Reading a nanobody interface, edit by edit

The starting design is a nanobody modelled against a transglycosylase SLT domain-containing protein from Acetobacteraceae.

Target sequence: MAVAYASCMIFVASLYHLPPRVLPAILGVENGRNGMVRHNSNGTDDLGVMQVNTLWLGPIAQFTHATPQSVYRNLLTEPCYNISAAGAIMRLYLNESHGDLMRAVGNYHSHTIALNLAYQQRVLGAARLLFQNGGH

Starting binder: QVQLVESGGALVQPGGSLRLSCAASGRTSSDLLMRWYRQAPGKEREWVANIFPLSPFALYEDSVKGRFTISRDDARNTVYLQMNSLKPEDTAVYYCAATLFEGGRYYDYWGQGTQVTVSS

Computed backbone of the complex, before any changes:
Amino acid sequence: MAVAYASCMIFVASLYHLPPRVLPAILGVENGRNGMVRHNSNGTDDLGVMQVNTLWLGPIAQFTHATPQSVYRNLLTEPCYNISAAGAIMRLYLNESHGDLMRAVGNYHSHTIALNLAYQQRVLGAARLLFQNGGH
Amino acid sequence: QVQLVESGGALVQPGGSLRLSCAASGRTSSDLLMRWYRQAPGKEREWVANIFPLSPFALYEDSVKGRFTISRDDARNTVYLQMNSLKPEDTAVYYCAATLFEGGRYYDYWGQGTQVTVSS
């Protein structure tokens, strides 16, 4: 099974000390692509390859000394920029959850428990498809 | 804690214009994702526009793009919604909302609303 953006995902996982299967599994659930915008009913957007939410525009802009507008554009149009943002978000959630990987994965979607748990199952399913896809 | 008070709602004719204000207190509005929502009678509340922290960057719901403009006056700690080319479909109670987003968690605050009626 081919992993899209493999060299970027490997680099970002190494940079943020993430298990190597996490970002590909999230991509499998999000099914995002460069240039993709999904509009949410709460007025936020999910952007690009990893579907990074626009609530992160402020924090990313502050960290990178950029404007929210340029961050929006980069998240939308630059695949490795987008994947790097997702990696940073996952490192923050891993720290928040004290290393509880699956809780951190669920938090990528939502801190609401029911939504978190449902997302965890979707990511586990995507990981099985990508890495354990066989005669089960 | 953040308090939000909307004002400026009125009765206007179709094609008219109106500016709503949202005065914030308890926190500097430039640190917040400031939002406008609206709720027509018997309908669910729907998002209208956002203005992002520390920036004039804004996003709009499709039906209001080109007609509505959200802006922020940091000196007055106030956010505005300029509404032009108003239509009867814009009739609603308009709510100001603010989101504090820190470390992947968010906290929402809501105003009490201001009535906008577009009628001939």

Numbering runs sequentially along each chain, not by an antibody scheme. The binder's framework residues Y37 and W47, with N50 of CDR2, meet target N42 and G43. Also in CDR2, F52, S55 and F57 cover a helical patch around target L57 and P68. In CDR3, T99 and F101 lie against target L55, while R105 pairs with target E96.

Every structure and binding verdict here comes from prediction, not measurement. Each trial edits the best binder so far, called the reference.

Trial 1 makes N50Y, replacing an asparagine that hydrogen-bonds to the backbone of target G43. Is complex formation favoured or disfavoured?

Result: Strongly disfavoured in the prediction. No reliable binding arrangement emerges; tyrosine is probably too bulky so near the target's backbone.

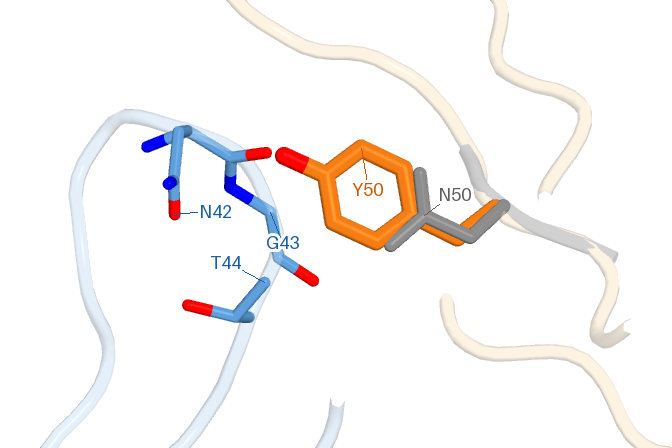
N50Y beside target N42, G43 and T44, with the old side chain gray, the new one orange and the target's residues blue. In every panel, a dashed line is a polar contact in that particular model; the description keeps to bonds found in a majority of the models.

Trial 2 combines R35T, F57D and G103M. F57 rests against target L57, P68, Q69 and Y72; R35 grazes target N42, and G103 skims target W56, L92, Y93 and E96. What do these edits do to the strength of the complex?

Result: They are predicted to weaken it greatly, leaving the binder's placement uncertain. A charge on that largely nonpolar patch is a plausible cause, though no edit is isolated.

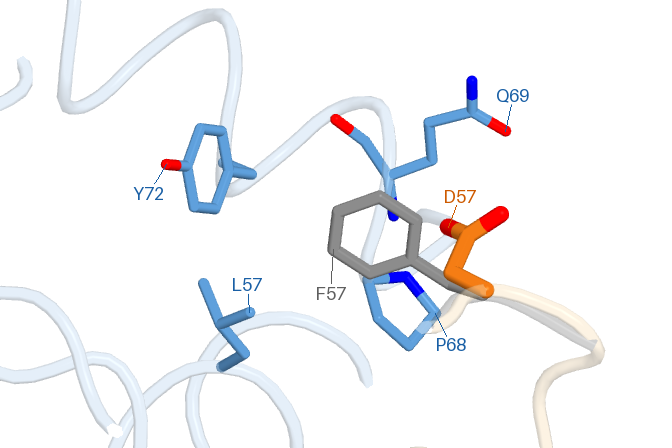
F57D, overlaid on the earlier pose, with target L57, P68, Q69 and Y72.

Trial 3 brings L33V, F57L and L59N. F57 covers its helical patch, while L33 brushes target L55 and L59 brushes target G43, D45 and Y72. Your verdict: tighter, looser or the same binding?

Result: Much looser, as computed, with no dependable fit. Leucine keeps position 57 hydrophobic but may lack the ring's breadth; the other edits could also contribute.

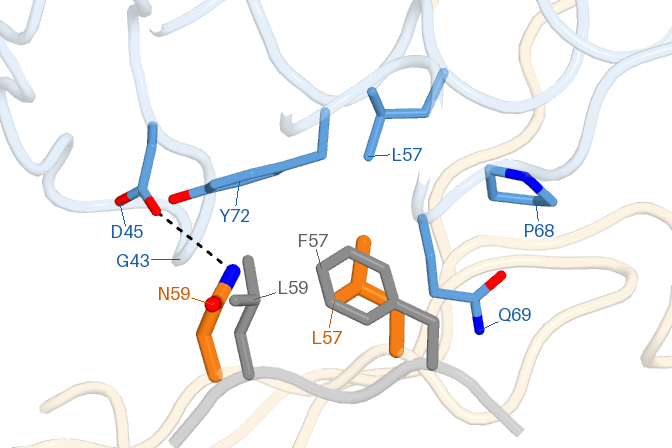
F57L and L59N near target G43, D45, L57, P68 and Y72.

Trial 4 tries S30G, F57P and F101Y. S30 has no lasting contact, F57 sits as before, and F101 leans on target L55, W56 and P59. Would the complex be more or less stable?

Result: Far less stable in the model, which finds no convincing arrangement. Proline removes the aromatic ring and may distort CDR2, although its share is unknown.

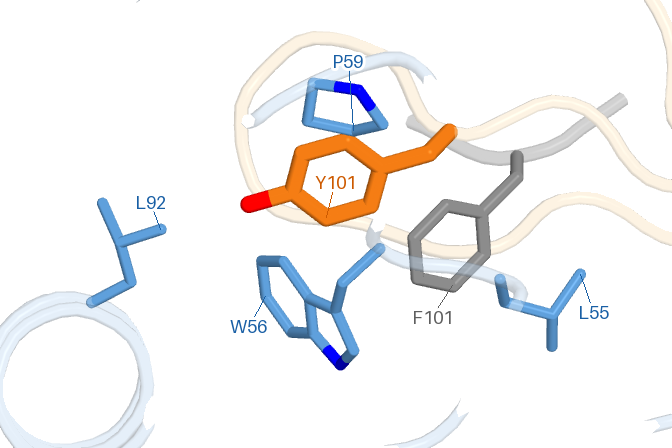
F101Y with target L55, W56, P59 and L92.

Trial 5 pairs G104Y with R105H. G104 lightly meets target W56, Y93 and H111; R105 forms a salt bridge with target E96 and lies against target H111. Is complex formation favoured or disfavoured?

Result: Heavily disfavoured, by prediction, and the geometry is unresolved. Short, mostly neutral histidine would struggle to keep the salt bridge, and tyrosine may not fit where glycine does.

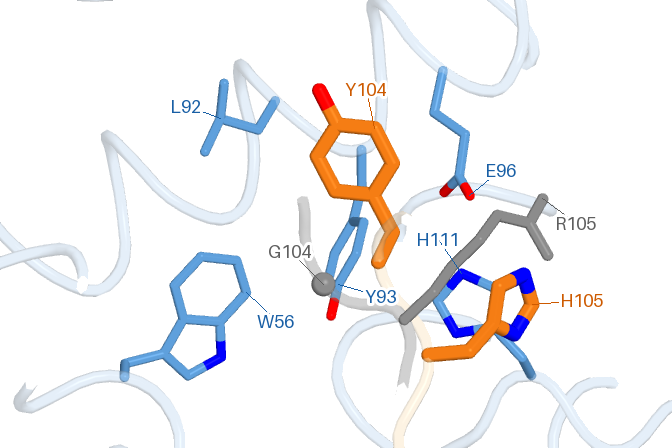
G104Y and R105H near target W56, Y93, E96 and H111.

Trial 6 makes F52N, L59I and R105V. F52 presses on target T54 and L57, L59 skirts target G43, D45 and Y72, and R105 engages target E96 and H111. What happens to the strength of the complex?

Result: Its predicted strength falls sharply, and the binder cannot be placed reliably. Losing an aromatic contact and a salt bridge together is a likely explanation.

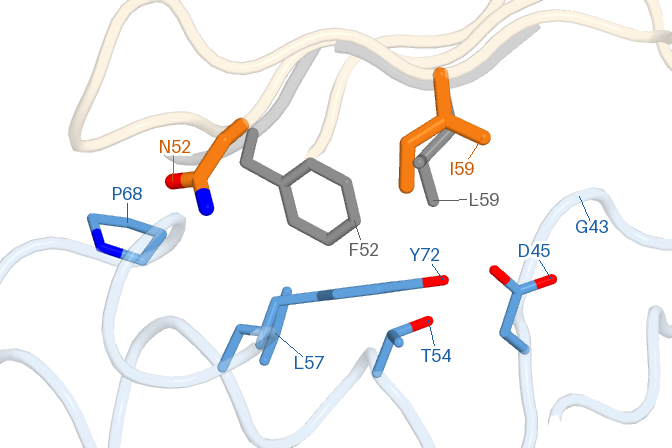
F52N and L59I, overlaid on the earlier pose, near target D45, T54, L57 and Y72.

Trial 7 joins N50Y, F101Y and Y106L. N50 bonds to target G43, F101 covers target L55, W56 and P59, and Y106 has no regular partner. Tighter, looser or the same?

Result: Far looser in the prediction, without a trustworthy arrangement. N50Y does this alone, so we learn little about its companions.

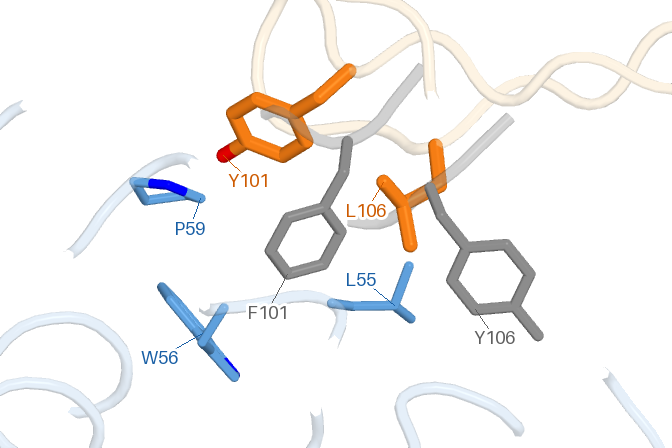
F101Y and Y106L, overlaid on the earlier pose, with target L55, W56 and P59.

Trial 8 pairs F52Y with P56D. F52 lies against target T54 and L57, while P56 makes no sustained contact. Would the complex be more or less stable?

Result: More stable, as modelled, and both edits enter the reference. Y52 meets target L57 and P68, while D56 stays unengaged. Binder P53 now touches target G58, and binder Y106 hydrogen-bonds to the backbone of target L55; binder F101 loses target L55, and R105 loses target H111. Tyrosine may suit by keeping the ring while adding a polar tip, but either edit could be responsible.

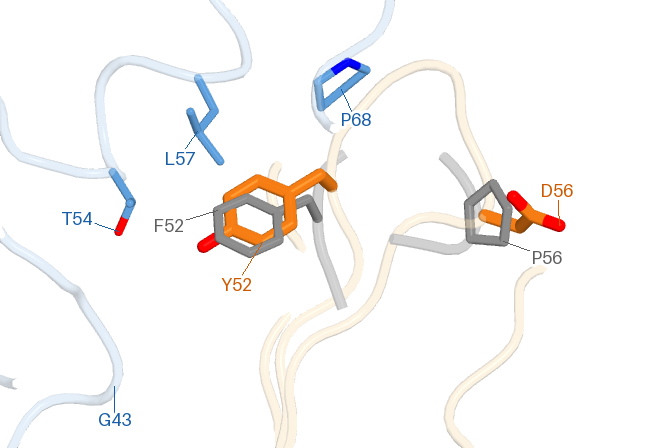
F52Y and P56D with target G43, T54, L57 and P68.

Trial 9 tries P53H, S55E and Y106N. P53 touches target G58, S55 touches target P68, and Y106 rests on target L55 and W56 with its backbone-directed hydrogen bond. Is complex formation favoured or disfavoured?

Result: Strongly disfavoured, as computed. The binder shifts: H53 loses contact, E55 keeps target P68 while Y52 leaves it, and N106 retains only packing against target L55. Contacts gained by binder Y37, F101 and R105 apparently cannot compensate.

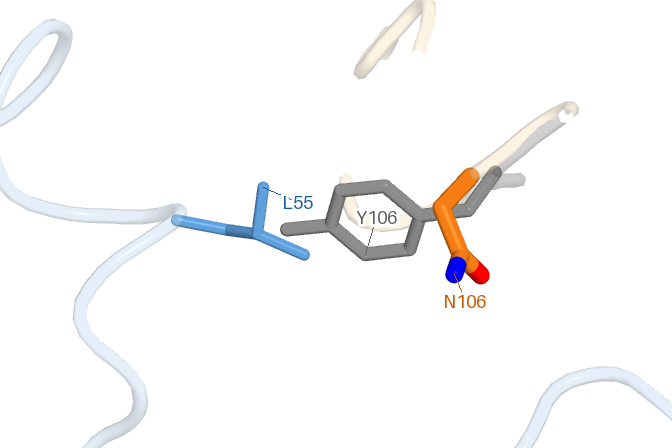
Y106N beside target L55, with the old binder overlaid on the new pose.

Trial 10 makes F101V and Y106E. F101 now rests on target W56 and P59, and Y106 on target L55 and W56. What does this do to the strength of the complex?

Result: It weakens it greatly in the model. The binder moves, both new residues merely graze target L55, and binder Y52 loses target P68. This hydrophobic surface probably needs broader nonpolar cover.

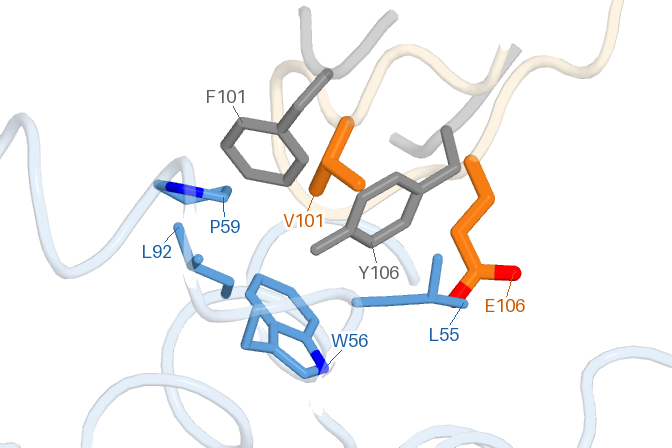
F101V and Y106E with target L55, W56, P59 and L92.

Trial 11 combines N50L and Y52L. In this reference N50 only brushes target G43, while Y52 contacts target L57 and P68. Your verdict: tighter, looser or the same?

Result: Much looser by prediction, with no settled placement. Leucine offers neither a polar group nor a flat ring, and either loss might matter.

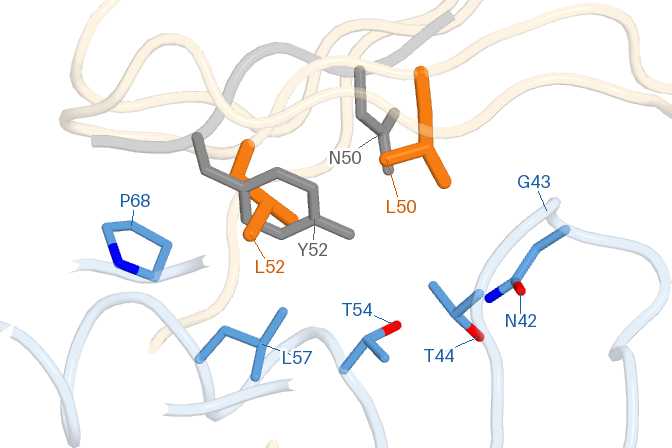
N50L and Y52L near target N42, G43, T54, L57 and P68.

Trial 12 makes F57S alone, at the ring lying against target L57, P68, Q69 and Y72. Would the complex be more or less stable?

Result: Far less stable, as predicted, and no credible fit appears. Small, polar serine presumably leaves the patch uncovered.

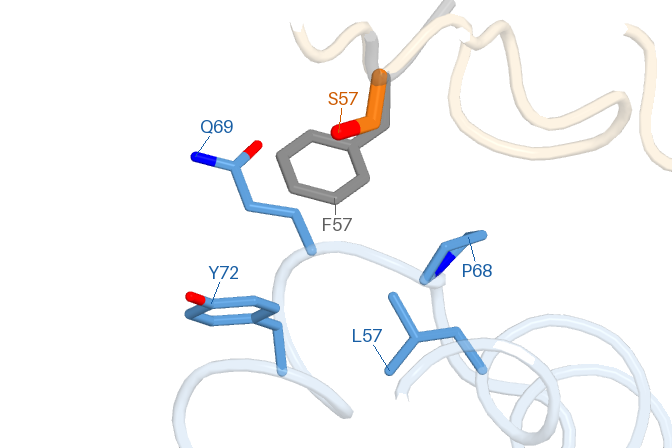
F57S, overlaid on the earlier pose, with target L57, P68, Q69 and Y72.

Trial 13 makes L54R, at a CDR2 leucine with no persistent target contact. Is complex formation favoured or disfavoured?

Result: Favoured in the prediction, so R54 joins the reference. Arginine finds no lasting partner either, and the contacts do not explain the gain.

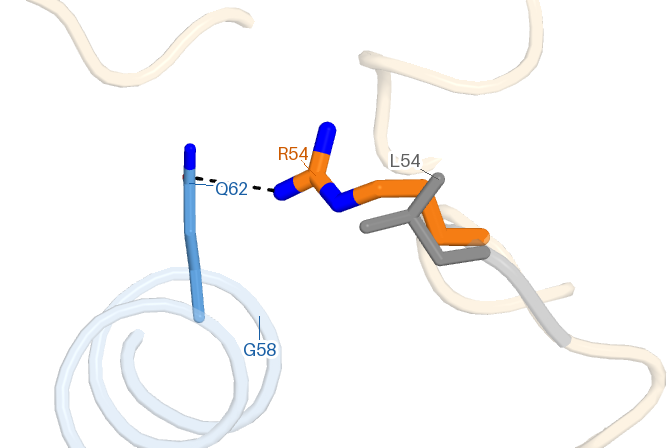
L54R with target G58 and Q62.

Trial 14 tries F57M, replacing the phenylalanine that spans target L57, P68, Q69 and Y72. What does it do to the strength of the complex?

Result: It weakens the modelled complex, plainly but not drastically. Methionine reaches the same residues, while contacts elsewhere rearrange. A flexible hydrophobic chain seems only a partial substitute for the rigid ring.

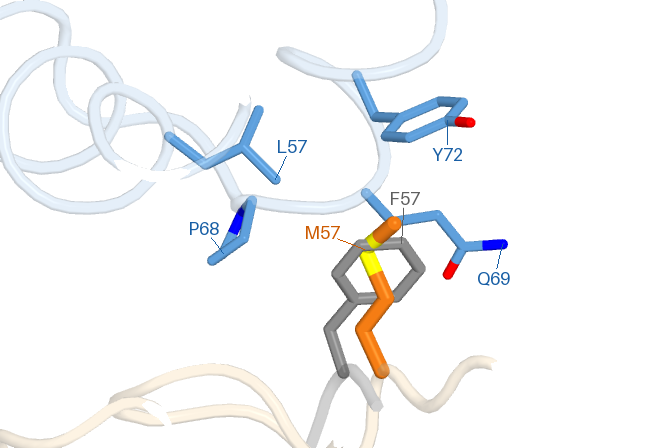
F57M with target L57, P68, Q69 and Y72.

Trial 15 brings R35N, E102V and Y107I. R35 now hydrogen-bonds to the backbone of target N42; E102 and Y107 have no consistent partners. Tighter, looser or the same?

Result: Tighter, as computed, and all three edits are carried forward. N35 just brushes target N42, and V102 and I107 remain unengaged. Binder Y52 trades target P68 for a hydrogen bond to target T54, while binder F101 and R105 regain target L55 and H111. Binder P53 loses its contact and Y106 its hydrogen bond. The same rearrangement accompanies F57M, so it cannot alone explain the gain, and no single edit can be credited.

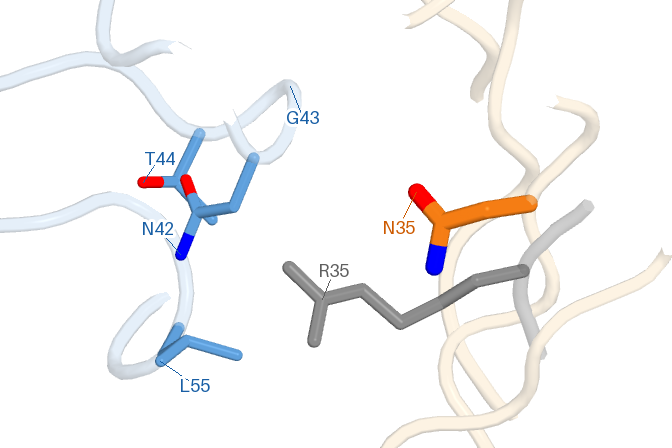
R35N with target N42, G43, T44 and L55.

Trial 16 makes F101W, at the ring resting on target L55, W56 and P59. Would the complex be more or less stable?

Result: Much less stable in the prediction. Tryptophan keeps the same partners, so the contacts give no explanation; perhaps its larger ring fits awkwardly.

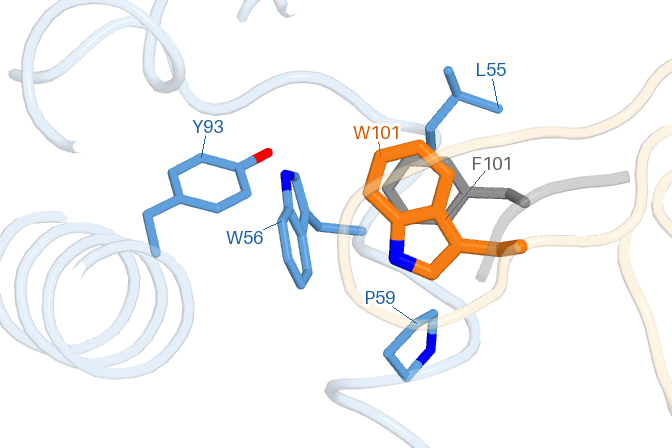
F101W with target L55, W56, P59 and Y93.

Trial 17 combines Y52V, S55D and F57Y. Y52 engages target T54 and L57, S55 touches target P68, and F57 covers its usual patch. Is complex formation favoured or disfavoured?

Result: Strongly disfavoured in the model, with no clear binding geometry. Valine cannot supply tyrosine's hydrogen bond, and added polarity near target P68 may be costly, but these effects are not separated.

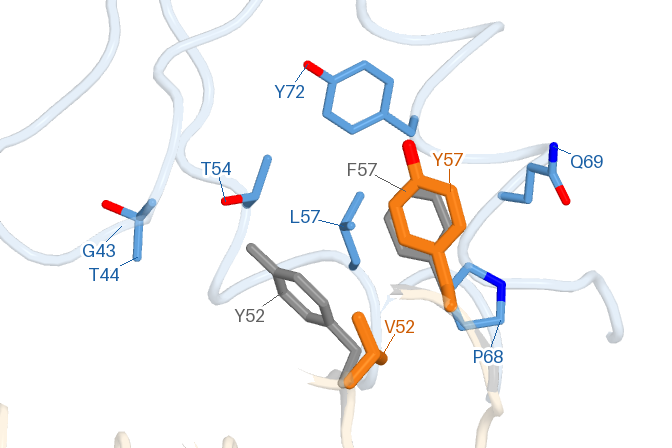
Y52V and F57Y, overlaid on the earlier pose, near target T54, L57, P68 and Y72.

The highest-ranked variant is that of trial 15, carrying R35N, F52Y, L54R, P56D, E102V and Y107I. Its predicted binding is far better than the start's, and its interface is modelled with confidence.

Final binder: QVQLVESGGALVQPGGSLRLSCAASGRTSSDLLMNWYRQAPGKEREWVANIYPRSDFALYEDSVKGRFTISRDDARNTVYLQMNSLKPEDTAVYYCAATLFVGGRYIDYWGQGTQVTVSS

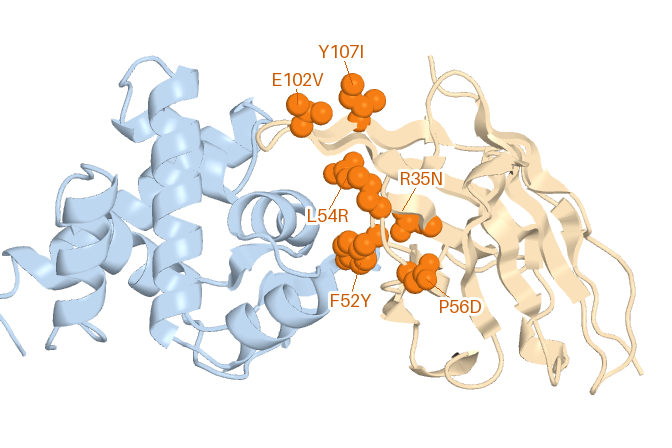
The final complex, with the target pale blue, the binder pale orange and side chains that differ from the start as orange spheres.

What, then, does this target want? The predictions favour well-sized rings on its helical surfaces: binder F57 across target L57, P68, Q69 and Y72, and binder F101 on target L55, W56 and P59. Single edits support both, as they support a compact, polar N50 beside target G43. Binder Y37 and W47 also meet the target there, but are never varied.

On the weaker evidence of combined edits, the predictions favour tyrosines at binder positions 52 and 106, arginine at 105 opposite target E96, and glycine at 104, whose backbone hydrogen-bonds to target H111 in the final model. They disfavour tyrosine at binder position 50, tryptophan at 101, and small, polar or flexible replacements at 57. The predicted gains come with keeping the interface rings and editing mostly around them, often where no direct contact accounts for the benefit.